Mutating a minibinder against a LytTR-type domain

The target is an HTH LytTR-type domain-containing protein from Eubacteriales, and the sequence used may be just one domain of it.

Target sequence: MKVKISYIEPEKTERAELYVVRGHQSLETLVQVIEKESYKEKVLYVTDKDEKYQISCTHIFFIESIGEKILVHTEKKVFQCKKRLYELEKELPEYFSRISKSVILNLRQVEYYRPQLNGIMKANLYNREEVYISRKYLREIRSKIGG

Starting design, a 94-residue minibinder: MSLAEVRALIRRYAALRDFAAAGGIAPDYEILRLIRDLYEAVDWIQENIGGTPLGAEAYELSEILIRIAEQLDELYDEQEQRLRRERRRRGRRQ

Predicted starting complex, target first:
Amino acid sequence: MKVKISYIEPEKTERAELYVVRGHQSLETLVQVIEKESYKEKVLYVTDKDEKYQISCTHIFFIESIGEKILVHTEKKVFQCKKRLYELEKELPEYFSRISKSVILNLRQVEYYRPQLNGIMKANLYNREEVYISRKYLREIRSKIGG
Amino acid sequence: MSLAEVRALIRRYAALRDFAAAGGIAPDYEILRLIRDLYEAVDWIQENIGGTPLGAEAYELSEILIRIAEQLDELYDEQEQRLRRERRRRGRRQ
């Protein structure tokens, strides 16, 4: 596919036009990448011991609420975030999902899922952590996890 | 883990339920940890009892534990709402 770039004035709204043959493979996926701007790296602002950091969302395993604190789990460190879980749900990339009242999971960090009794699901993460998806939340995310 | 430990989880829930009914406020971490321990117990039941002749009992016990975890979610919500109302009465603007 050839790409042509034309620059517009800063006050104008940017747009994309696709000229494709009928039945172009993966067209819906391409449109979603453009509309959701999935090619942009997303970051989260976090803190540790009064120091401020900017971390890539791809490095986050899960985020949990414990007491009044929001903990952001990465491979090497646990950071804090000042935003509430409901605010984070709106800001985080689409590959994050709320899996319980207290946990938002990065679905891309799950190595495998294991069904449990009575309709709950265990997610095993690449950092060896295990989190449980309750029945209520599993119904909402089942299409995202292939089941 | 053992069935004795599963029974201990149920006793921990009963104690928290009774404490809350008496007007107590349990630490959020205790509630959330018990919820996690209950899901771990369900996992243990599936791994160790689910494939035996006791599979029907394993399903029933797991349902009990899951419903307890769901009741603890409700308790967590009730405590959060109670604490929010207390903050409003003290003046929420600082």

The site on the target spans several strands and loops and part of a helix. It combines nonpolar and aromatic side chains (I66, L117, I120, Y132) with polar ones (Q116, N118) and positive charges (K101, K122, R135). The binder meets it with helices 2 and 3. All structures here are predicted, and every change in binding is a computer model's assessment of them, with nothing measured. Each candidate mutates the working design, meaning the best binder so far.

1. What does Q46T+G50A do to the starting design? Binder Q46, in helix 2, rests against target Q116 and L117 and hydrogen-bonds to the L117 backbone, while loop residue G50 has no steady contact. Predicted affinity is higher, and both mutations are kept. T46 retains the backbone bond and adds a hydrogen bond to Q116, while A50 now lies against L117. The new bond, the added methyl group or both may be responsible.

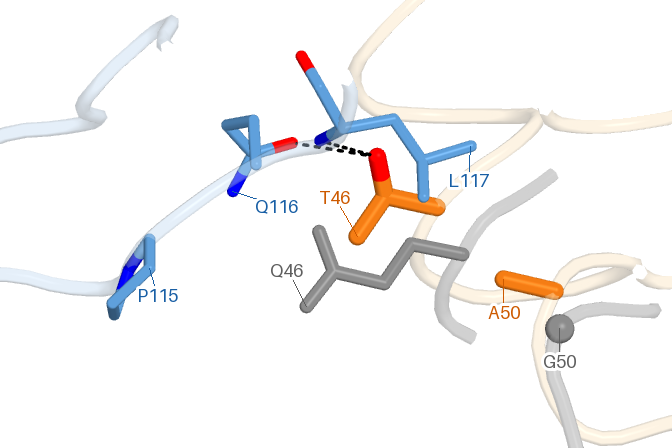
Q46T+G50A, with old side chains in gray, new ones in orange and target P115, Q116 and L117 in blue. The close-ups each come from a single predicted structure, whose polar contacts are dashed; a bond that most other predictions lack is treated as absent in the text.

2. How does A50W+S62N fare? Binder A50 and S62, the latter in helix 3, both touch target L117. This candidate is a far poorer predicted binder and is dropped. The model cannot place it reliably on the target. Both side chains grow, so crowding around L117 is plausible, though either mutation could be the cause.

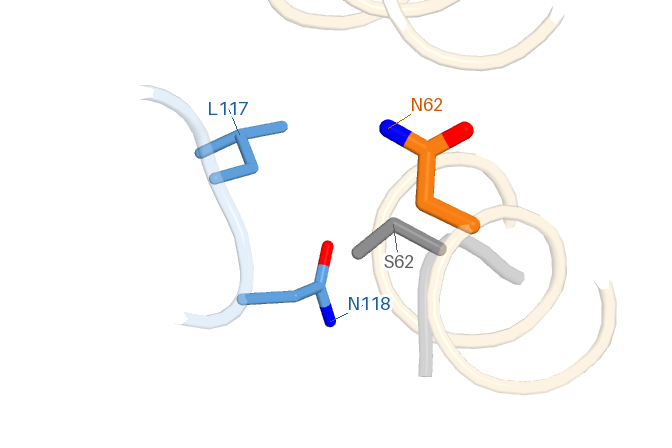
S62N beside target L117 and N118.

3. What follows from E40I+E63G? Binder E40, in helix 2, leans on target Y132. In helix 3, E63 forms a salt bridge with target R135 and a backbone hydrogen bond with N118. Predicted affinity is lower, so the working design stands. I40 still meets Y132, but G63 only grazes N118. The lost salt bridge is a likely cost, and glycine may also loosen the helix.

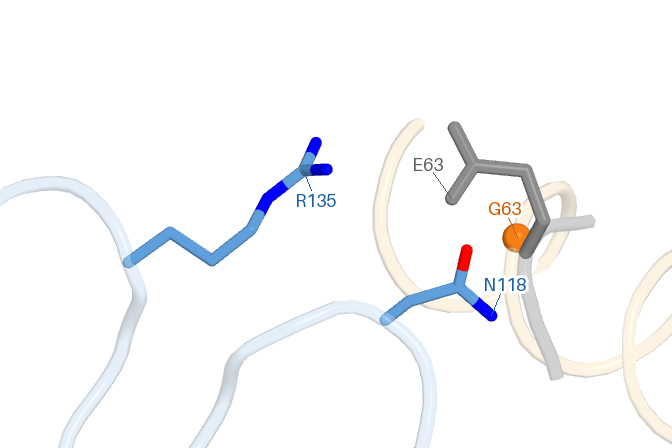
E63G with target N118 and R135.

4. Does V42F+E70Y help or hurt? Binder V42, in helix 2, just brushes target Q116 and L117, while E70, in helix 3, pairs with the charge of target R135. The candidate has far lower predicted affinity and is set aside. No dependable bound structure emerges. Phenylalanine may not fit the space, and tyrosine cannot supply the negative charge for a salt bridge.

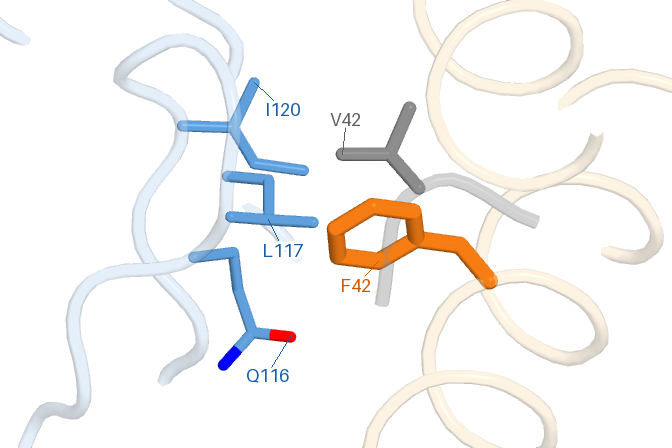
V42F near target Q116, L117 and I120.

5. What about D43F+I66A? Binder D43, in helix 2, hydrogen-bonds to target Q116 and Y132 and forms a salt bridge with K122, although the negative E130 is close. Binder I66, in helix 3, sits against target N118, I120 and R135. The result is a much poorer predicted binder, and neither mutation is kept. Its placement is uncertain. Removing a polar network and a sizable nonpolar contact together probably leaves too little to hold it.

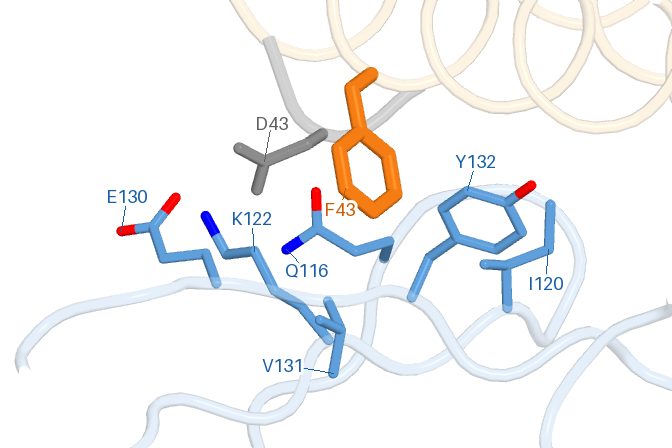
D43F among target Q116, I120, K122, E130, V131 and Y132.

6. How does D43R+E63F compare? Binder D43 and E63 form salt bridges with target K122 and R135 respectively, and both take part in hydrogen bonds. Predicted affinity is far lower, leaving the working design unchanged. The model settles on no trustworthy arrangement. The likely trouble is that two acids facing positive residues are gone, and R43 may also repel K122.

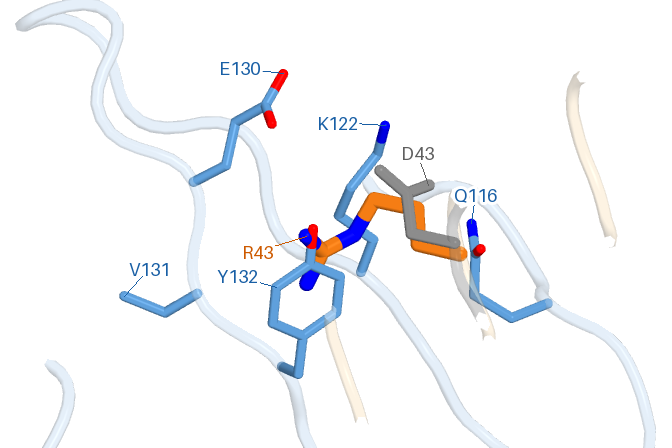
D43R, with the variant laid onto the earlier design's pose, beside target Q116, K122, E130, V131 and Y132.

7. What is the effect of Y39F alone? The ring of binder Y39, in helix 2, lies against target I120 and Y132. Removing its hydroxyl gives a poorer predicted binder, so tyrosine stays. F39 keeps both contacts and also reaches target S134, while binder Y76 comes to rest on target K101. The hydroxyl appears to matter, but the contacts do not show why.

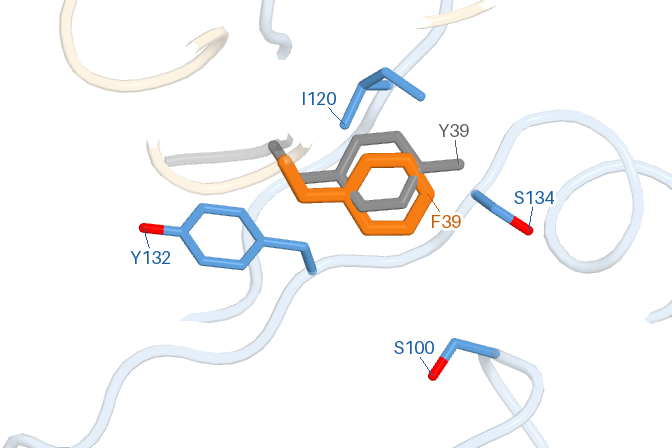
Y39F with target S100, I120, Y132 and S134.

8. Where does L32N+E70Q lead? Binder L32, in helix 2, touches target S102, and E70 makes its salt bridge with target R135. Predicted affinity is lower, and the pair is discarded. N32 hydrogen-bonds to the backbone of target S65, while Q70 hardly reaches R135. Glutamine is about the size of glutamate, which suggests the missing charge as a cost, though losing the leucine may contribute.

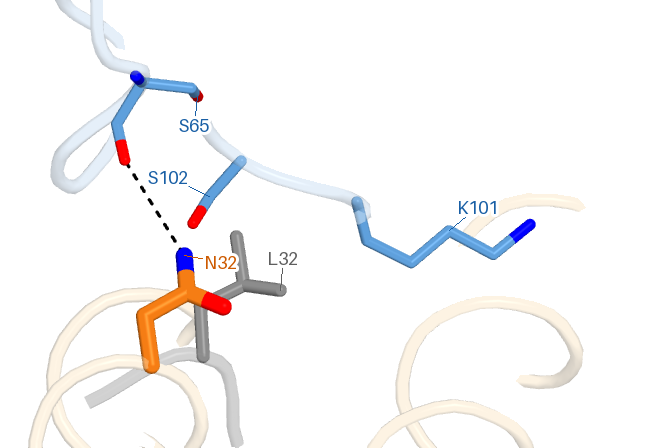
L32N near target S65, K101 and S102.

9. What happens with Y29N+E63T? Binder Y29, in helix 2, has no lasting contact in the working design, whereas E63 engages target N118 and R135. This is a poorer predicted binder and is not carried forward. N29 touches target G67 and T63 hydrogen-bonds to N118, but the salt bridge to R135 is gone. The new contacts may be too little to replace it.

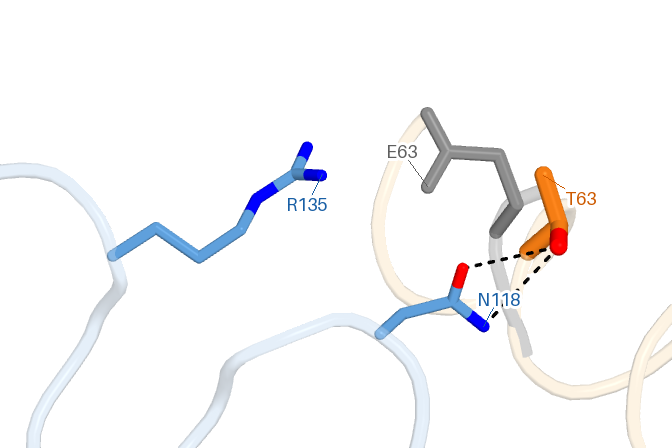
E63T beside target N118 and R135.

10. Does L34A+I45L make a difference? Both positions are in binder helix 2, where L34 has no regular contact with the target and I45 only skims its L117. Predicted affinity is higher, and this becomes the working design. A34 and L45 touch the target no more than their predecessors did. Elsewhere, binder D43, Y59 and Y76 gain hydrogen bonds involving backbone atoms with target Q116, N118 and G67 respectively, while binder L32 and E63 each lose a contact. A small resettling of the helices could explain this.

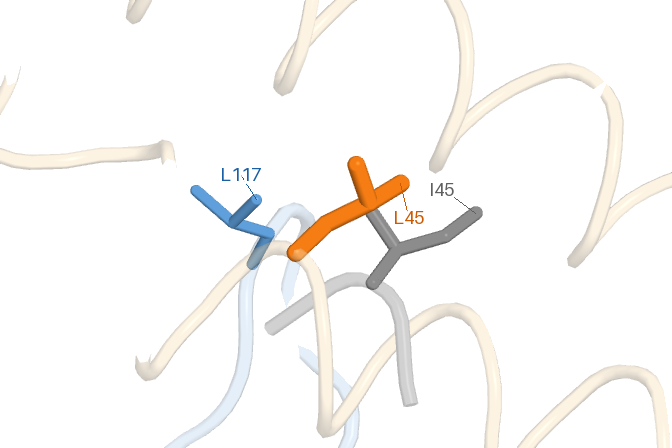
I45L near target L117.

11. What does S62A do? Binder S62 rests on target L117 and, in the working design, hydrogen-bonds to N118. The mutation yields a better predicted binder and is retained. A62 keeps the L117 contact and gives up the bond, while binder E63 gains one to N118. Alanine probably suits this spot because it is small, favors helices and offers the leucine a nonpolar surface.

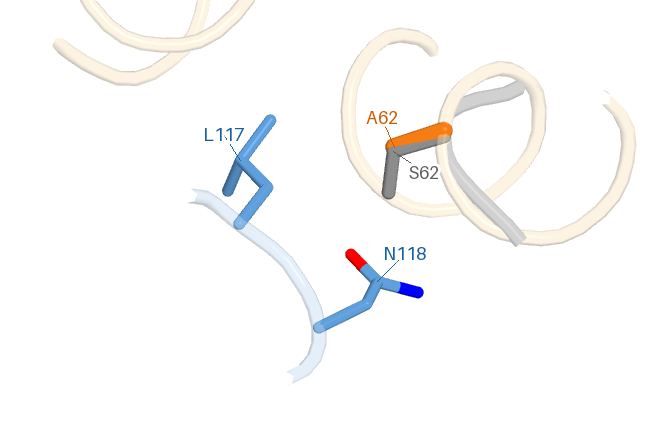
S62A with target L117 and N118.

12. How does D28A+I66V turn out? Binder D28, in helix 2, touches target G67 and hydrogen-bonds to its backbone, while binder I66 contacts target N118 and I120. Predicted affinity is higher, so both mutations join the working design. A28 lies against the target's own I66, and V66 against target I120 and R135. Binder Y76 also gains a hydrogen bond to target S65 and a contact with S102. The smaller nonpolar side chains may seat the helices more snugly, though neither can be credited alone.

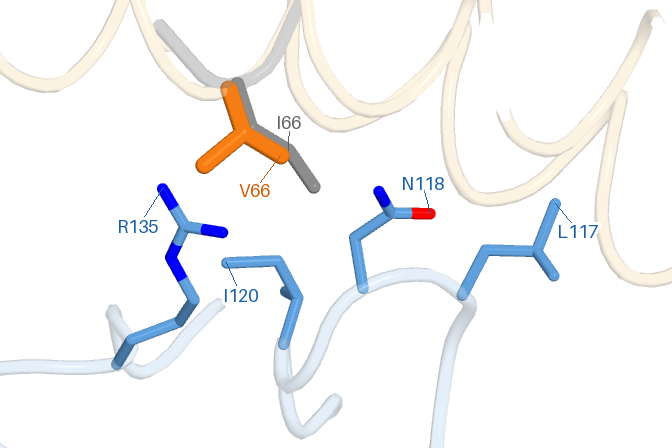
I66V among target L117, N118, I120 and R135.

13. What comes of A58R? Binder A58, in helix 3, makes only glancing contact with target L117. The candidate is a far poorer predicted binder, and alanine stays. Its position on the target cannot be modelled with confidence. A long, charged side chain probably fits badly beside the leucine, or it may disturb the binder's own packing.

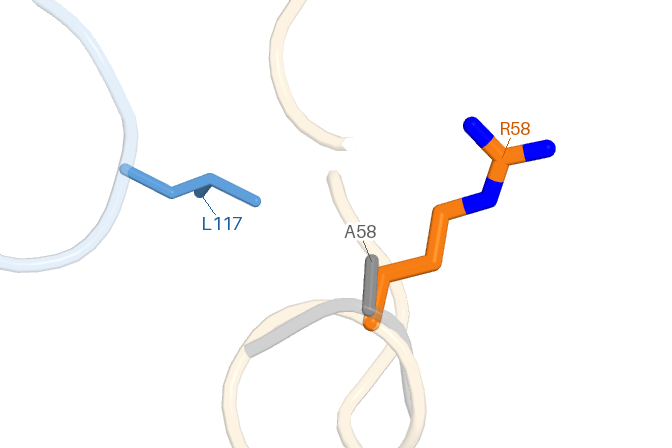
A58R, with the variant laid onto the earlier design's pose, near target L117.

14. And what of R36Y? Binder R36, in helix 2, lightly touches target E130. Predicted affinity is much lower, so the mutation is left out. Y36 presses against target Y132 and binder V42 meets target L117, while binder Y76 loses its hydrogen bond to target S65. These changes do not explain so large a drop, although a loose attraction between R36 and E130 may have been lost.

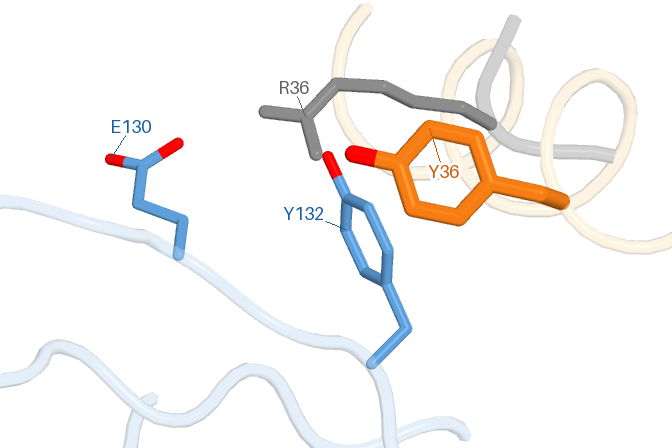
R36Y beside target E130 and Y132.

15. What does E63L+D77S bring? In binder helix 3, E63 hydrogen-bonds to target N118 and forms a salt bridge with R135, while D77 forms one with target K101. This is a much poorer predicted binder, and the working design is unchanged. The candidate docks differently, with neither L63 nor S77 in steady contact. Losing two charge pairs probably frees the helix from its former position.

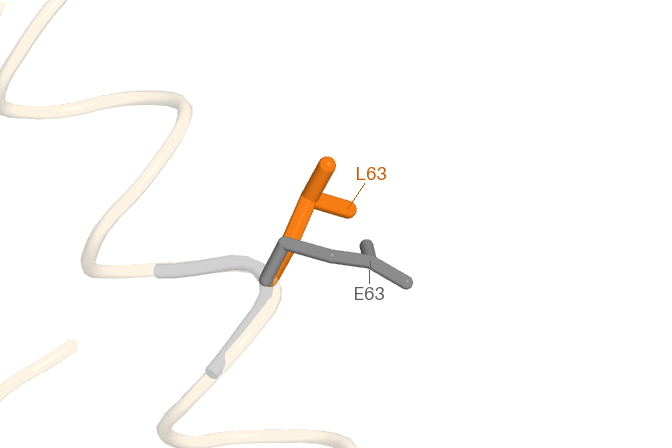
E63L, with the old binder laid onto the new pose and no target residue close enough to draw.

The best design overall is candidate 12, which carries D28A+L34A+I45L+Q46T+G50A+S62A+I66V. Its predicted affinity is far higher than that of the starting design, and its interface is modelled with confidence.

Final sequence: MSLAEVRALIRRYAALRDFAAAGGIAPAYEILRAIRDLYEAVDWLTENIAGTPLGAEAYELAEILVRIAEQLDELYDEQEQRLRRERRRRGRRQ

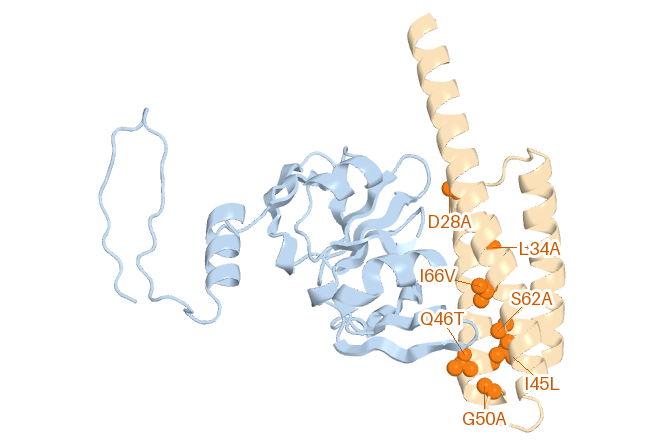
The whole final complex, with the target in pale blue, the binder in pale orange and side chains that differ from the start as orange spheres.

What, then, does this target want from a binder? The predictions favor acidic side chains opposite its positive ones. In the best design, binder D43 pairs with target K122, E63 and E70 with target R135, and D77 with target K101. Every candidate that replaces one of these acids is a poorer predicted binder, though none changes one in isolation. Binder E47 and E74 extend the pattern, the first to target R114 and the second to target K101 and K136.

Among those charges, the predictions favor compact residues against the target's nonpolar side chains: binder A50 and A62 on L117, V66 on I120, and A28 on the target's I66. Binder T46 adds a hydrogen bond to the L117 backbone, and tyrosine is preferred to phenylalanine at position 39, against target I120 and Y132. Binder A34 and L45 are favored as a pair, apparently indirectly. The changes to avoid, on this evidence, are removing the charge-paired acids, replacing binder R36 with tyrosine, and placing bulky side chains near target L117, a risk seen alone at binder position 58 and only in combinations at 42 and 50.